Changing a minibinder against a bacterial GNAT family N-acetyltransferase

The target was a bacterial N-acetyltransferase of the GNAT family, and the binder was a 71-residue miniprotein. All structures and binding outcomes described here were computational predictions, and none was measured by experiment.

Target sequence: MRRYESRDLESVVEVFRSNIPKYFTPGEESELREFLEKEAEEYYVAETGGEIIGAGGVALNKDQTVSLCWGMIRADHLGTGKGLELTEFRIQKAQEKYGLLPIVISTSQHTQGFYEKLGFQMTKHVPEGFGPGIDICEMRLNVSTTDTHR

Starting binder sequence: QPLPPLDTAAESLMYRIYHHLRIKYGTGSQFHVPADEIQRAVYDAIDSGKYDDDPEFRELRDRYRAALAAQ

Predicted complex (target, then binder):
């Protein structure tokens, strides 16, 4: 994992496009581009063989929670453990920067099970909240007090 | 001043309207926003009439009003 740089913008957009329609909608591309240009301070990319195959970040919310934001793995690398690696990296970065604040994510019913295995619990389920066939699953991880460092 | 609680059907339509307006018109926020703020934003968007020329918005609005009346 390395920090996102502005030269990565189009490569990240291609990863985003590979996740349509299952995980994102086409209309979200303009929102992603604006985020990448103006708000991507704690945003990271995953590379394999010099290619960007994933991206994701963290952001502080007004209610003192930390969102995992714009998390994606290029479709041809799904199911390879790269999604887990990126998510664990982002959880670690959220804890390093924001301490014990709860970590939240809005995701779909397609990825709910993935986050449950990481200890996230669903806090809200909105049938078709993202559109036909795509539910909103809001999930929350309360930060563990497990001390793995000094 | 507080808006009434929503059942599941109305809440789903509230989120669909919010998402539609965010994607098409750049309103709202991509970050976590409390549900009561979303409900207020959707109420204000409907009450204003600003988006009534949008056929997709009108369909969602009419379904939302029907869901509100049914709860």

The site combined acidic helical residues, a surface of strands and a loop running from target Pro127 to Pro132. The binder's first helix lay along that loop and reached target Lys124 and Glu31. The binder loop that followed met target Glu31, Glu39, Ala59, Asn61 and Trp70. Each step was made on, and compared with, the parent sequence, meaning the best design up to that point.

Step 1. R22V gave a predicted loss. Arg22, in the binder's first helix, had formed a salt bridge with target Glu31, which a short, uncharged valine cannot do. The variant could not be placed reliably on the target, so the missing charge was only a likely explanation.

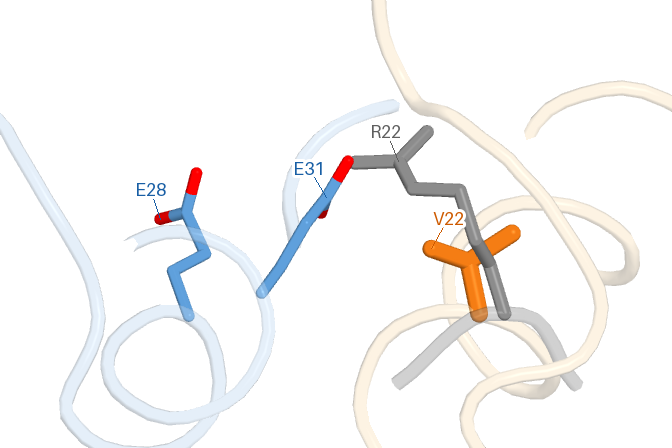
R22V near target Glu28 and Glu31, with the old side chain gray, the new one orange and target residues blue. Dashes in these pictures mark polar contacts in a single prediction; some don't hold up in repeat predictions, and the text doesn't count them.

Step 2. With E11Y, the modelled interaction got weaker. Glu11, on the same binder helix, had paired with target Lys124, and tyrosine offered no negative charge in its place. That may account for the loss, although the variant's position was too uncertain for its contacts to be read.

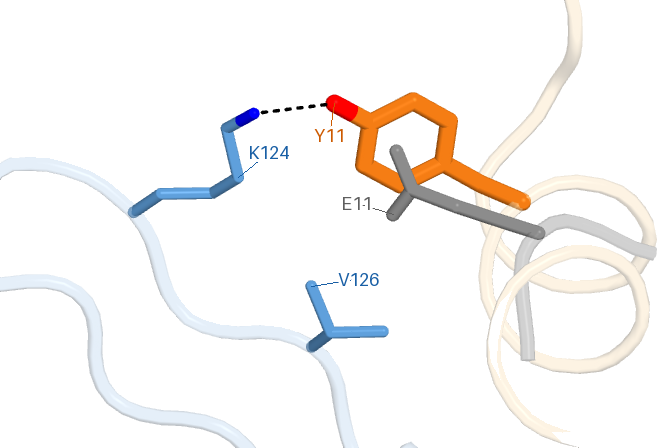
E11Y beside target Lys124 and Val126.

Step 3. R16Y produced a much poorer predicted binder. Binder Arg16 had rested against target Glu128, Gly129 and Pro132. A rigid ring may follow this loop less well than a long, flexible side chain, but no dependable model of the complex emerged to confirm it.

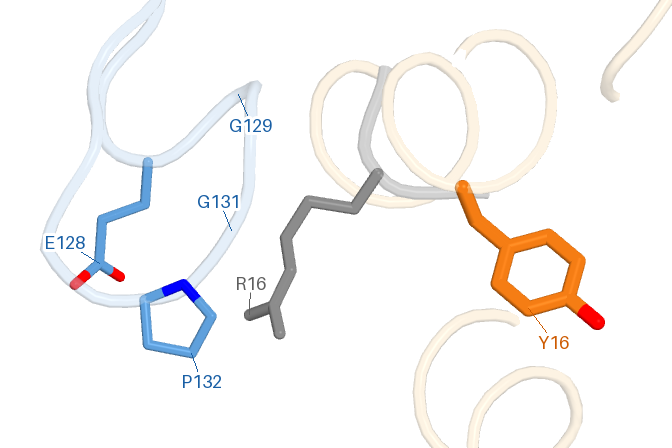
R16Y, laid onto the parent's pose, with target Glu128, Gly129, Gly131 and Pro132.

Step 4. T8F was predicted to bind more weakly. Thr8, in the binder's first helix, had only grazed target Pro127, and the phenylalanine variant found no well-defined placement. So slight an original contact did not explain the loss. The starting design remained the parent sequence.

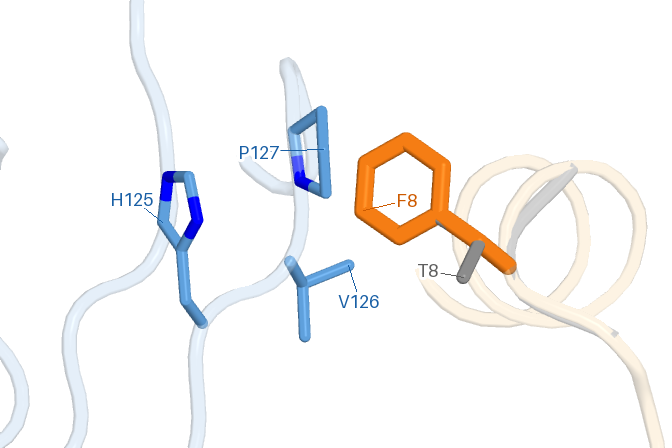
T8F, laid onto the parent's pose, near target His125, Val126 and Pro127.

Step 5. S29R brought a large predicted gain. Ser29, in the binder loop, had made no lasting contact, whereas arginine reached target Asn61 and hydrogen-bonded to it. Binder Arg22 also gained packing against target Glu28, and binder Gln30 a backbone hydrogen bond to target Glu31. The longer side chain probably helped seat the whole region. This variant became the parent sequence.

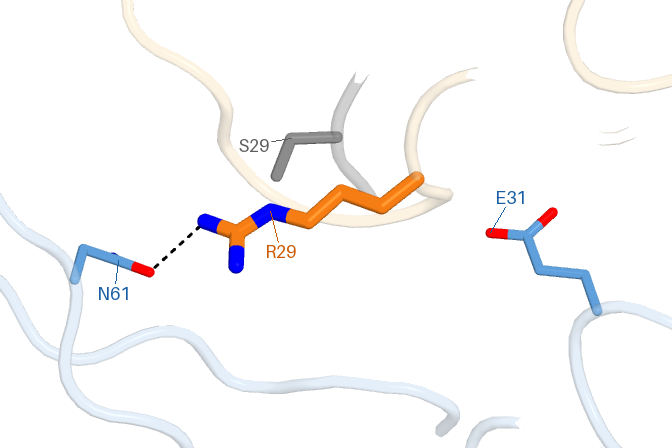
S29R with target Glu31 and Asn61.

Step 6. R29K weakened the modelled interaction. Lysine formed a salt bridge with target Glu39 in place of the hydrogen bond to Asn61, and binder Phe31 lost its packing on target Ala59. Positive charge alone was apparently insufficient, pointing to arginine's reach and its broad hydrogen-bonding tip.

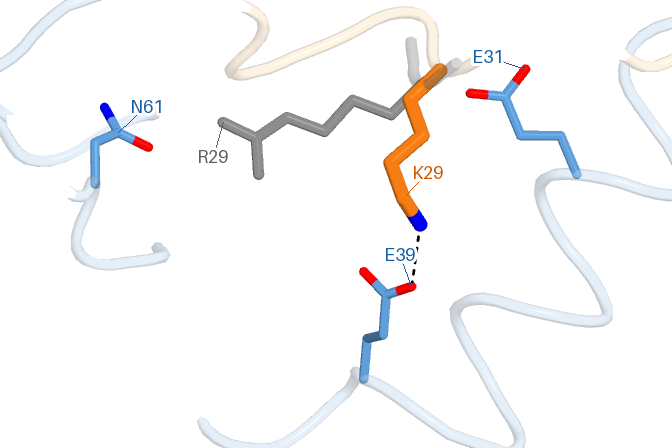
R29K among target Glu31, Glu39 and Asn61.

Step 7. F31L led to a predicted loss. In the binder loop, Phe31 had packed against target Phe35, Ala59, Ser67, Cys69 and Trp70. Leucine kept only Cys69, and binder Arg29 lost its bond to target Asn61. This largely nonpolar pocket seemed to need the breadth of an aromatic ring.

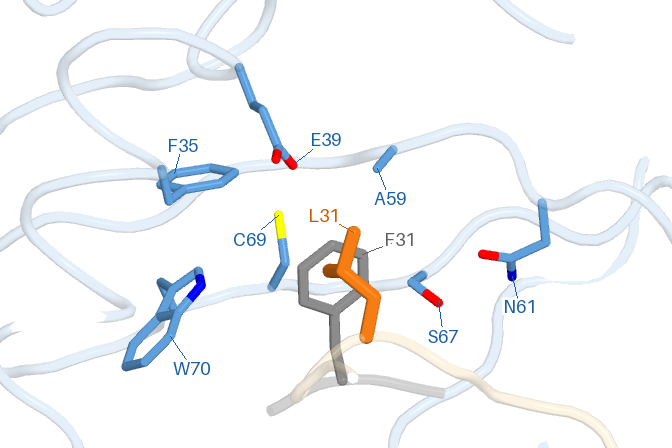
F31L with target Phe35, Ala59, Ser67, Cys69, Trp70 and their neighbors.

Step 8. R29T was predicted to bind far more weakly. Threonine merely brushed target Glu31 and made no bond to Asn61. Binder Arg16 also lost contact with target Glu128 and Gly129, and binder Phe31 with target Ser67, suggesting that the disturbance spread well beyond the shortened side chain.

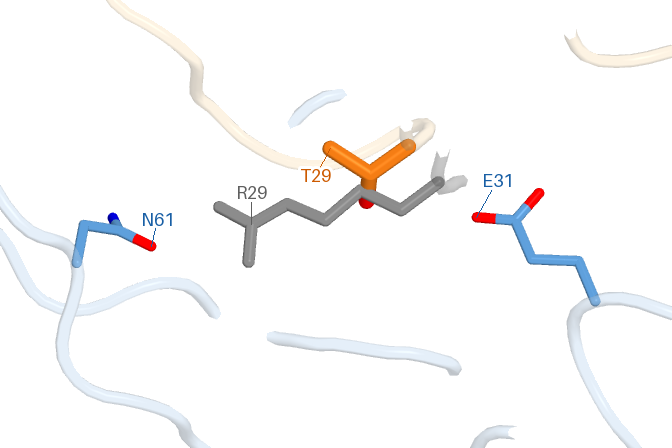
R29T near target Glu31 and Asn61.

Step 9. For R29N, the predicted loss was large. Asparagine can form hydrogen bonds, but it held no persistent contact, presumably being too short to reach target Asn61. Binder Arg22 also lost its packing on target Glu28. The parent sequence kept Arg29.

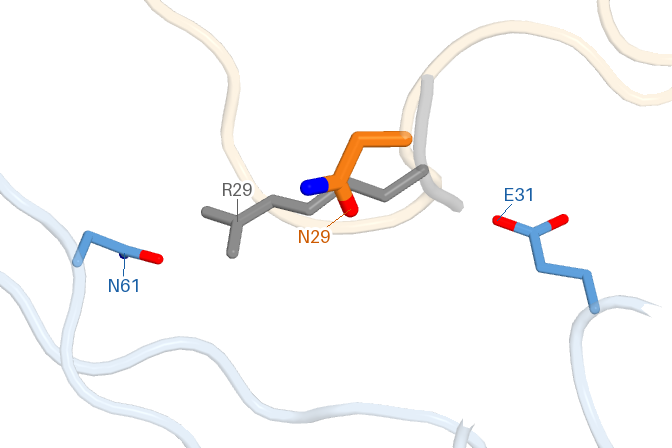
R29N near target Glu31 and Asn61.

Step 10. R22K made the modelled interaction much weaker. Binder Arg22 had packed against and formed salt bridges with both target Glu28 and Glu31. Lysine retained just the bridge to Glu28, and the bond from binder Arg29 to target Asn61 disappeared. Arginine's forked guanidinium group was probably better able to serve both carboxylates.

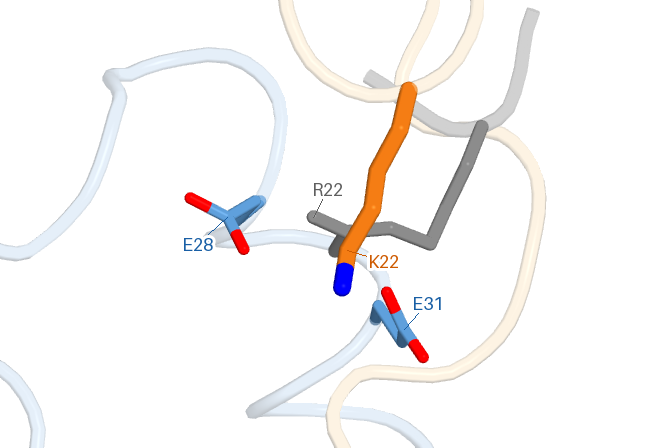
R22K facing target Glu28 and Glu31.

Step 11. I23V yielded a poorer predicted binder. Both side chains packed against target Glu28 from the binder's first helix. Binder His19 gained a hydrogen bond to the backbone of target Phe130, while binder Arg16 lost its packing on target Gly129. This mixed exchange gave no clear reason for the result.

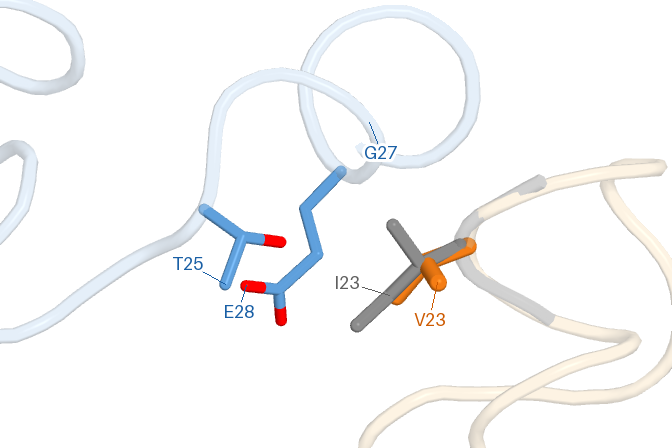
I23V with target Thr25, Gly27 and Glu28.

Step 12. H32Y was predicted to bind more tightly. Like histidine, tyrosine at this binder loop position packed against target Asn61 and Val104 and hydrogen-bonded to Asp63. It packed against target Glu138, to which histidine had hydrogen-bonded, and binder Tyr15 now made a hydrogen bond to that glutamate. The larger ring may have fitted the strand surface better while freeing Glu138 for a new partner. The change was carried forward.

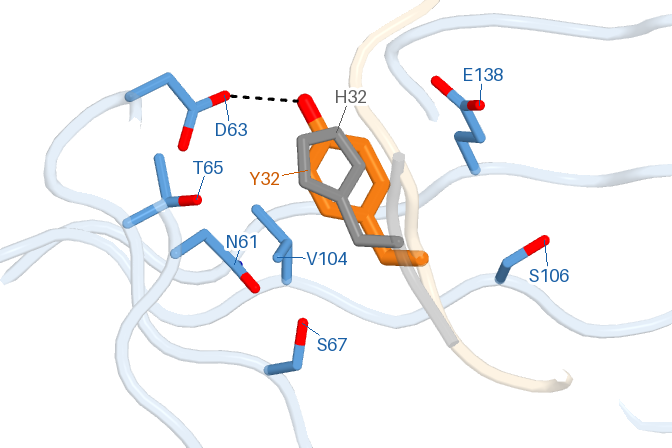
H32Y with target Asn61, Asp63, Val104, Glu138 and nearby residues.

Step 13. I23Y+F31Y+E37D strengthened the modelled interaction. In this parent, binder Ile23 had only skimmed target Thr25, Gly27 and Glu28. Tyr23 packed against Thr25 and Glu28 and hydrogen-bonded to the backbone of target Phe130. Binder Tyr31 kept the same pocket contacts as phenylalanine. In the binder's second helix, Glu37 had grazed target Lys62, and Asp37 made no stable contact. Binder Gln30 gained a hydrogen bond to the backbone of target Trp70. Tyr23 was a plausible contributor, but no change was tested alone, so none could be credited. All three entered the parent sequence.

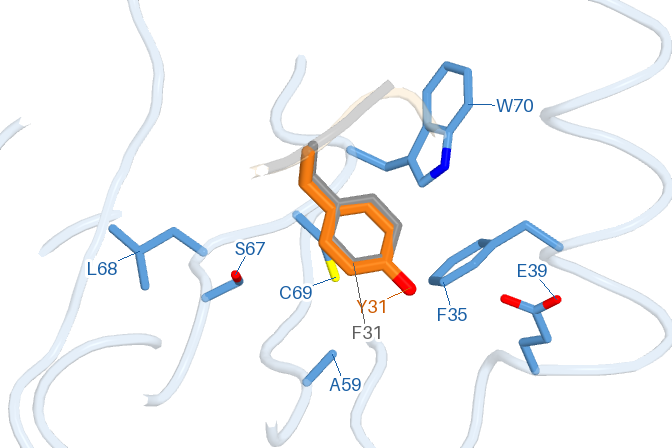
F31Y with target Phe35, Ala59, Ser67, Cys69, Trp70 and their neighbors.

Step 14. Y15L caused a large predicted loss. Leucine preserved this helical position's packing on target Val126, Gly129 and Ile136 but had no hydroxyl for Glu138. Binder Tyr23 also lost its bond to the target Phe130 backbone, and new packing of binder Gln30 on target Phe24 did not compensate. The position seemed to need tyrosine's polar tip as well as its nonpolar surface.

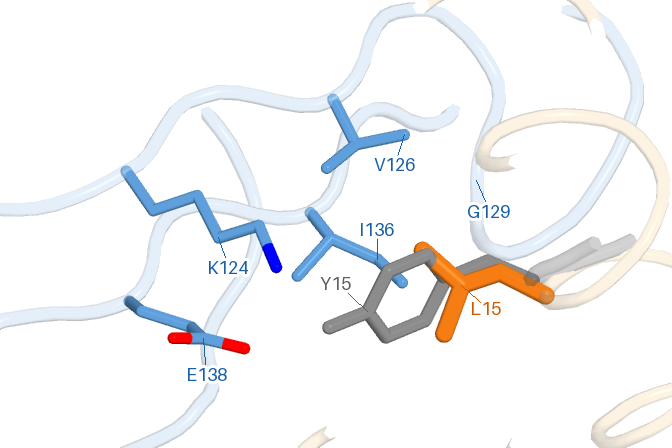
Y15L with target Lys124, Val126, Gly129, Ile136 and Glu138.

Step 15. S12V left predicted binding essentially unchanged. Ser12, in the binder's first helix, had hydrogen-bonded to the backbone of target Pro127, whereas valine packed against target Val126. One contact apparently offset the other, and the parent sequence kept serine.

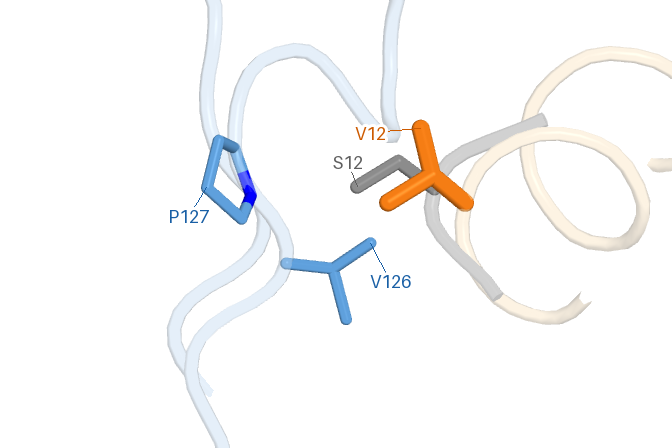
S12V beside target Val126 and Pro127.

Step 16. With R22S, the design became a far poorer predicted binder. Serine held no regular contact, giving up the packing and salt bridges with target Glu28 and Glu31. Binder Gln30 also lost its bond to the target Trp70 backbone. Together with the valine and lysine results, this suggested that the acidic pair required arginine's length, charge and shape.

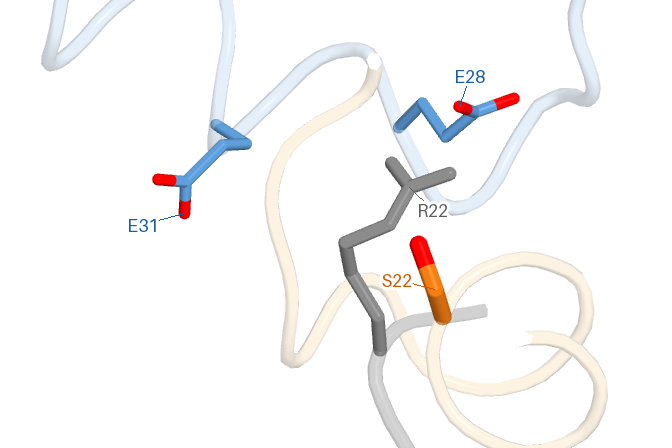
R22S facing target Glu28 and Glu31.

Step 17. E11I+R16F+H19S was predicted to bind much more weakly. In the parent's first helix, Glu11 had paired with target Lys124, Arg16 had lain along target Glu128, Gly129, Gly131 and Pro132, and His19 had packed on target Phe130. The variant had no trustworthy placement, and the loss could not be assigned to one change, though it agreed with the earlier losses at positions 11 and 16.

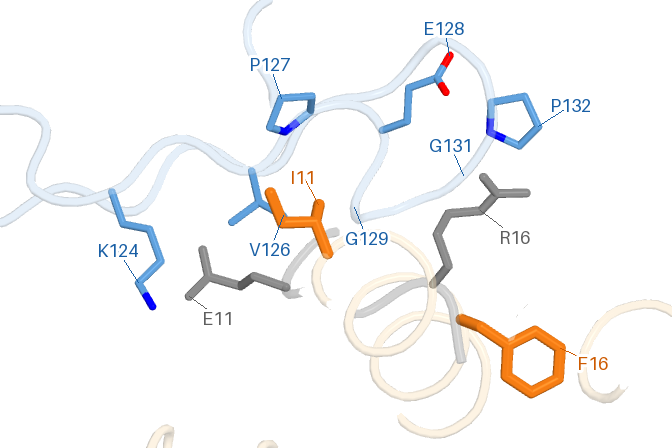
E11I+R16F, laid onto the parent's pose, with target Lys124 and residues of the Val126 to Pro132 stretch.

The best design overall came from step 13 and carried I23Y+S29R+F31Y+H32Y+E37D. It was a far better predicted binder than the starting design, and its interface was modelled with confidence.

Final binder sequence: QPLPPLDTAAESLMYRIYHHLRYKYGTGRQYYVPADDIQRAVYDAIDSGKYDDDPEFRELRDRYRAALAAQ

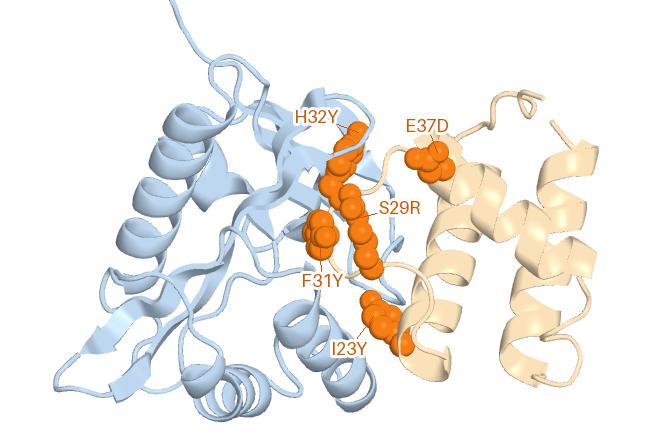
The final complex, with the target pale blue, the binder pale orange and side chains that differ from the start as orange spheres.

For this target, the predictions favored arginine at two binder positions: 22, spanning target Glu28 and Glu31, and 29, reaching target Asn61. They favored an aromatic ring at binder position 31, in the pocket around target Phe35 and Trp70, and tyrosines at 15 and 32, combining packing with hydrogen bonds to target Glu138 and Asp63, respectively. Binder Glu11 opposite target Lys124 and binder Arg16 along the target loop also appeared worth keeping. Binder Tyr23 and His19 both met target Phe130, though neither was tested by a change that isolated its contribution, and position 12 accepted serine or valine.

The predictions argued against lysine or shorter residues at binder positions 22 and 29, leucine at 15 or 31, valine at 23, and the aromatic replacements tried at 8, 11 and 16. Keeping only a side chain's charge or nonpolar character was generally not enough, and the favored residues also had the reach and shape to meet their partners on the target.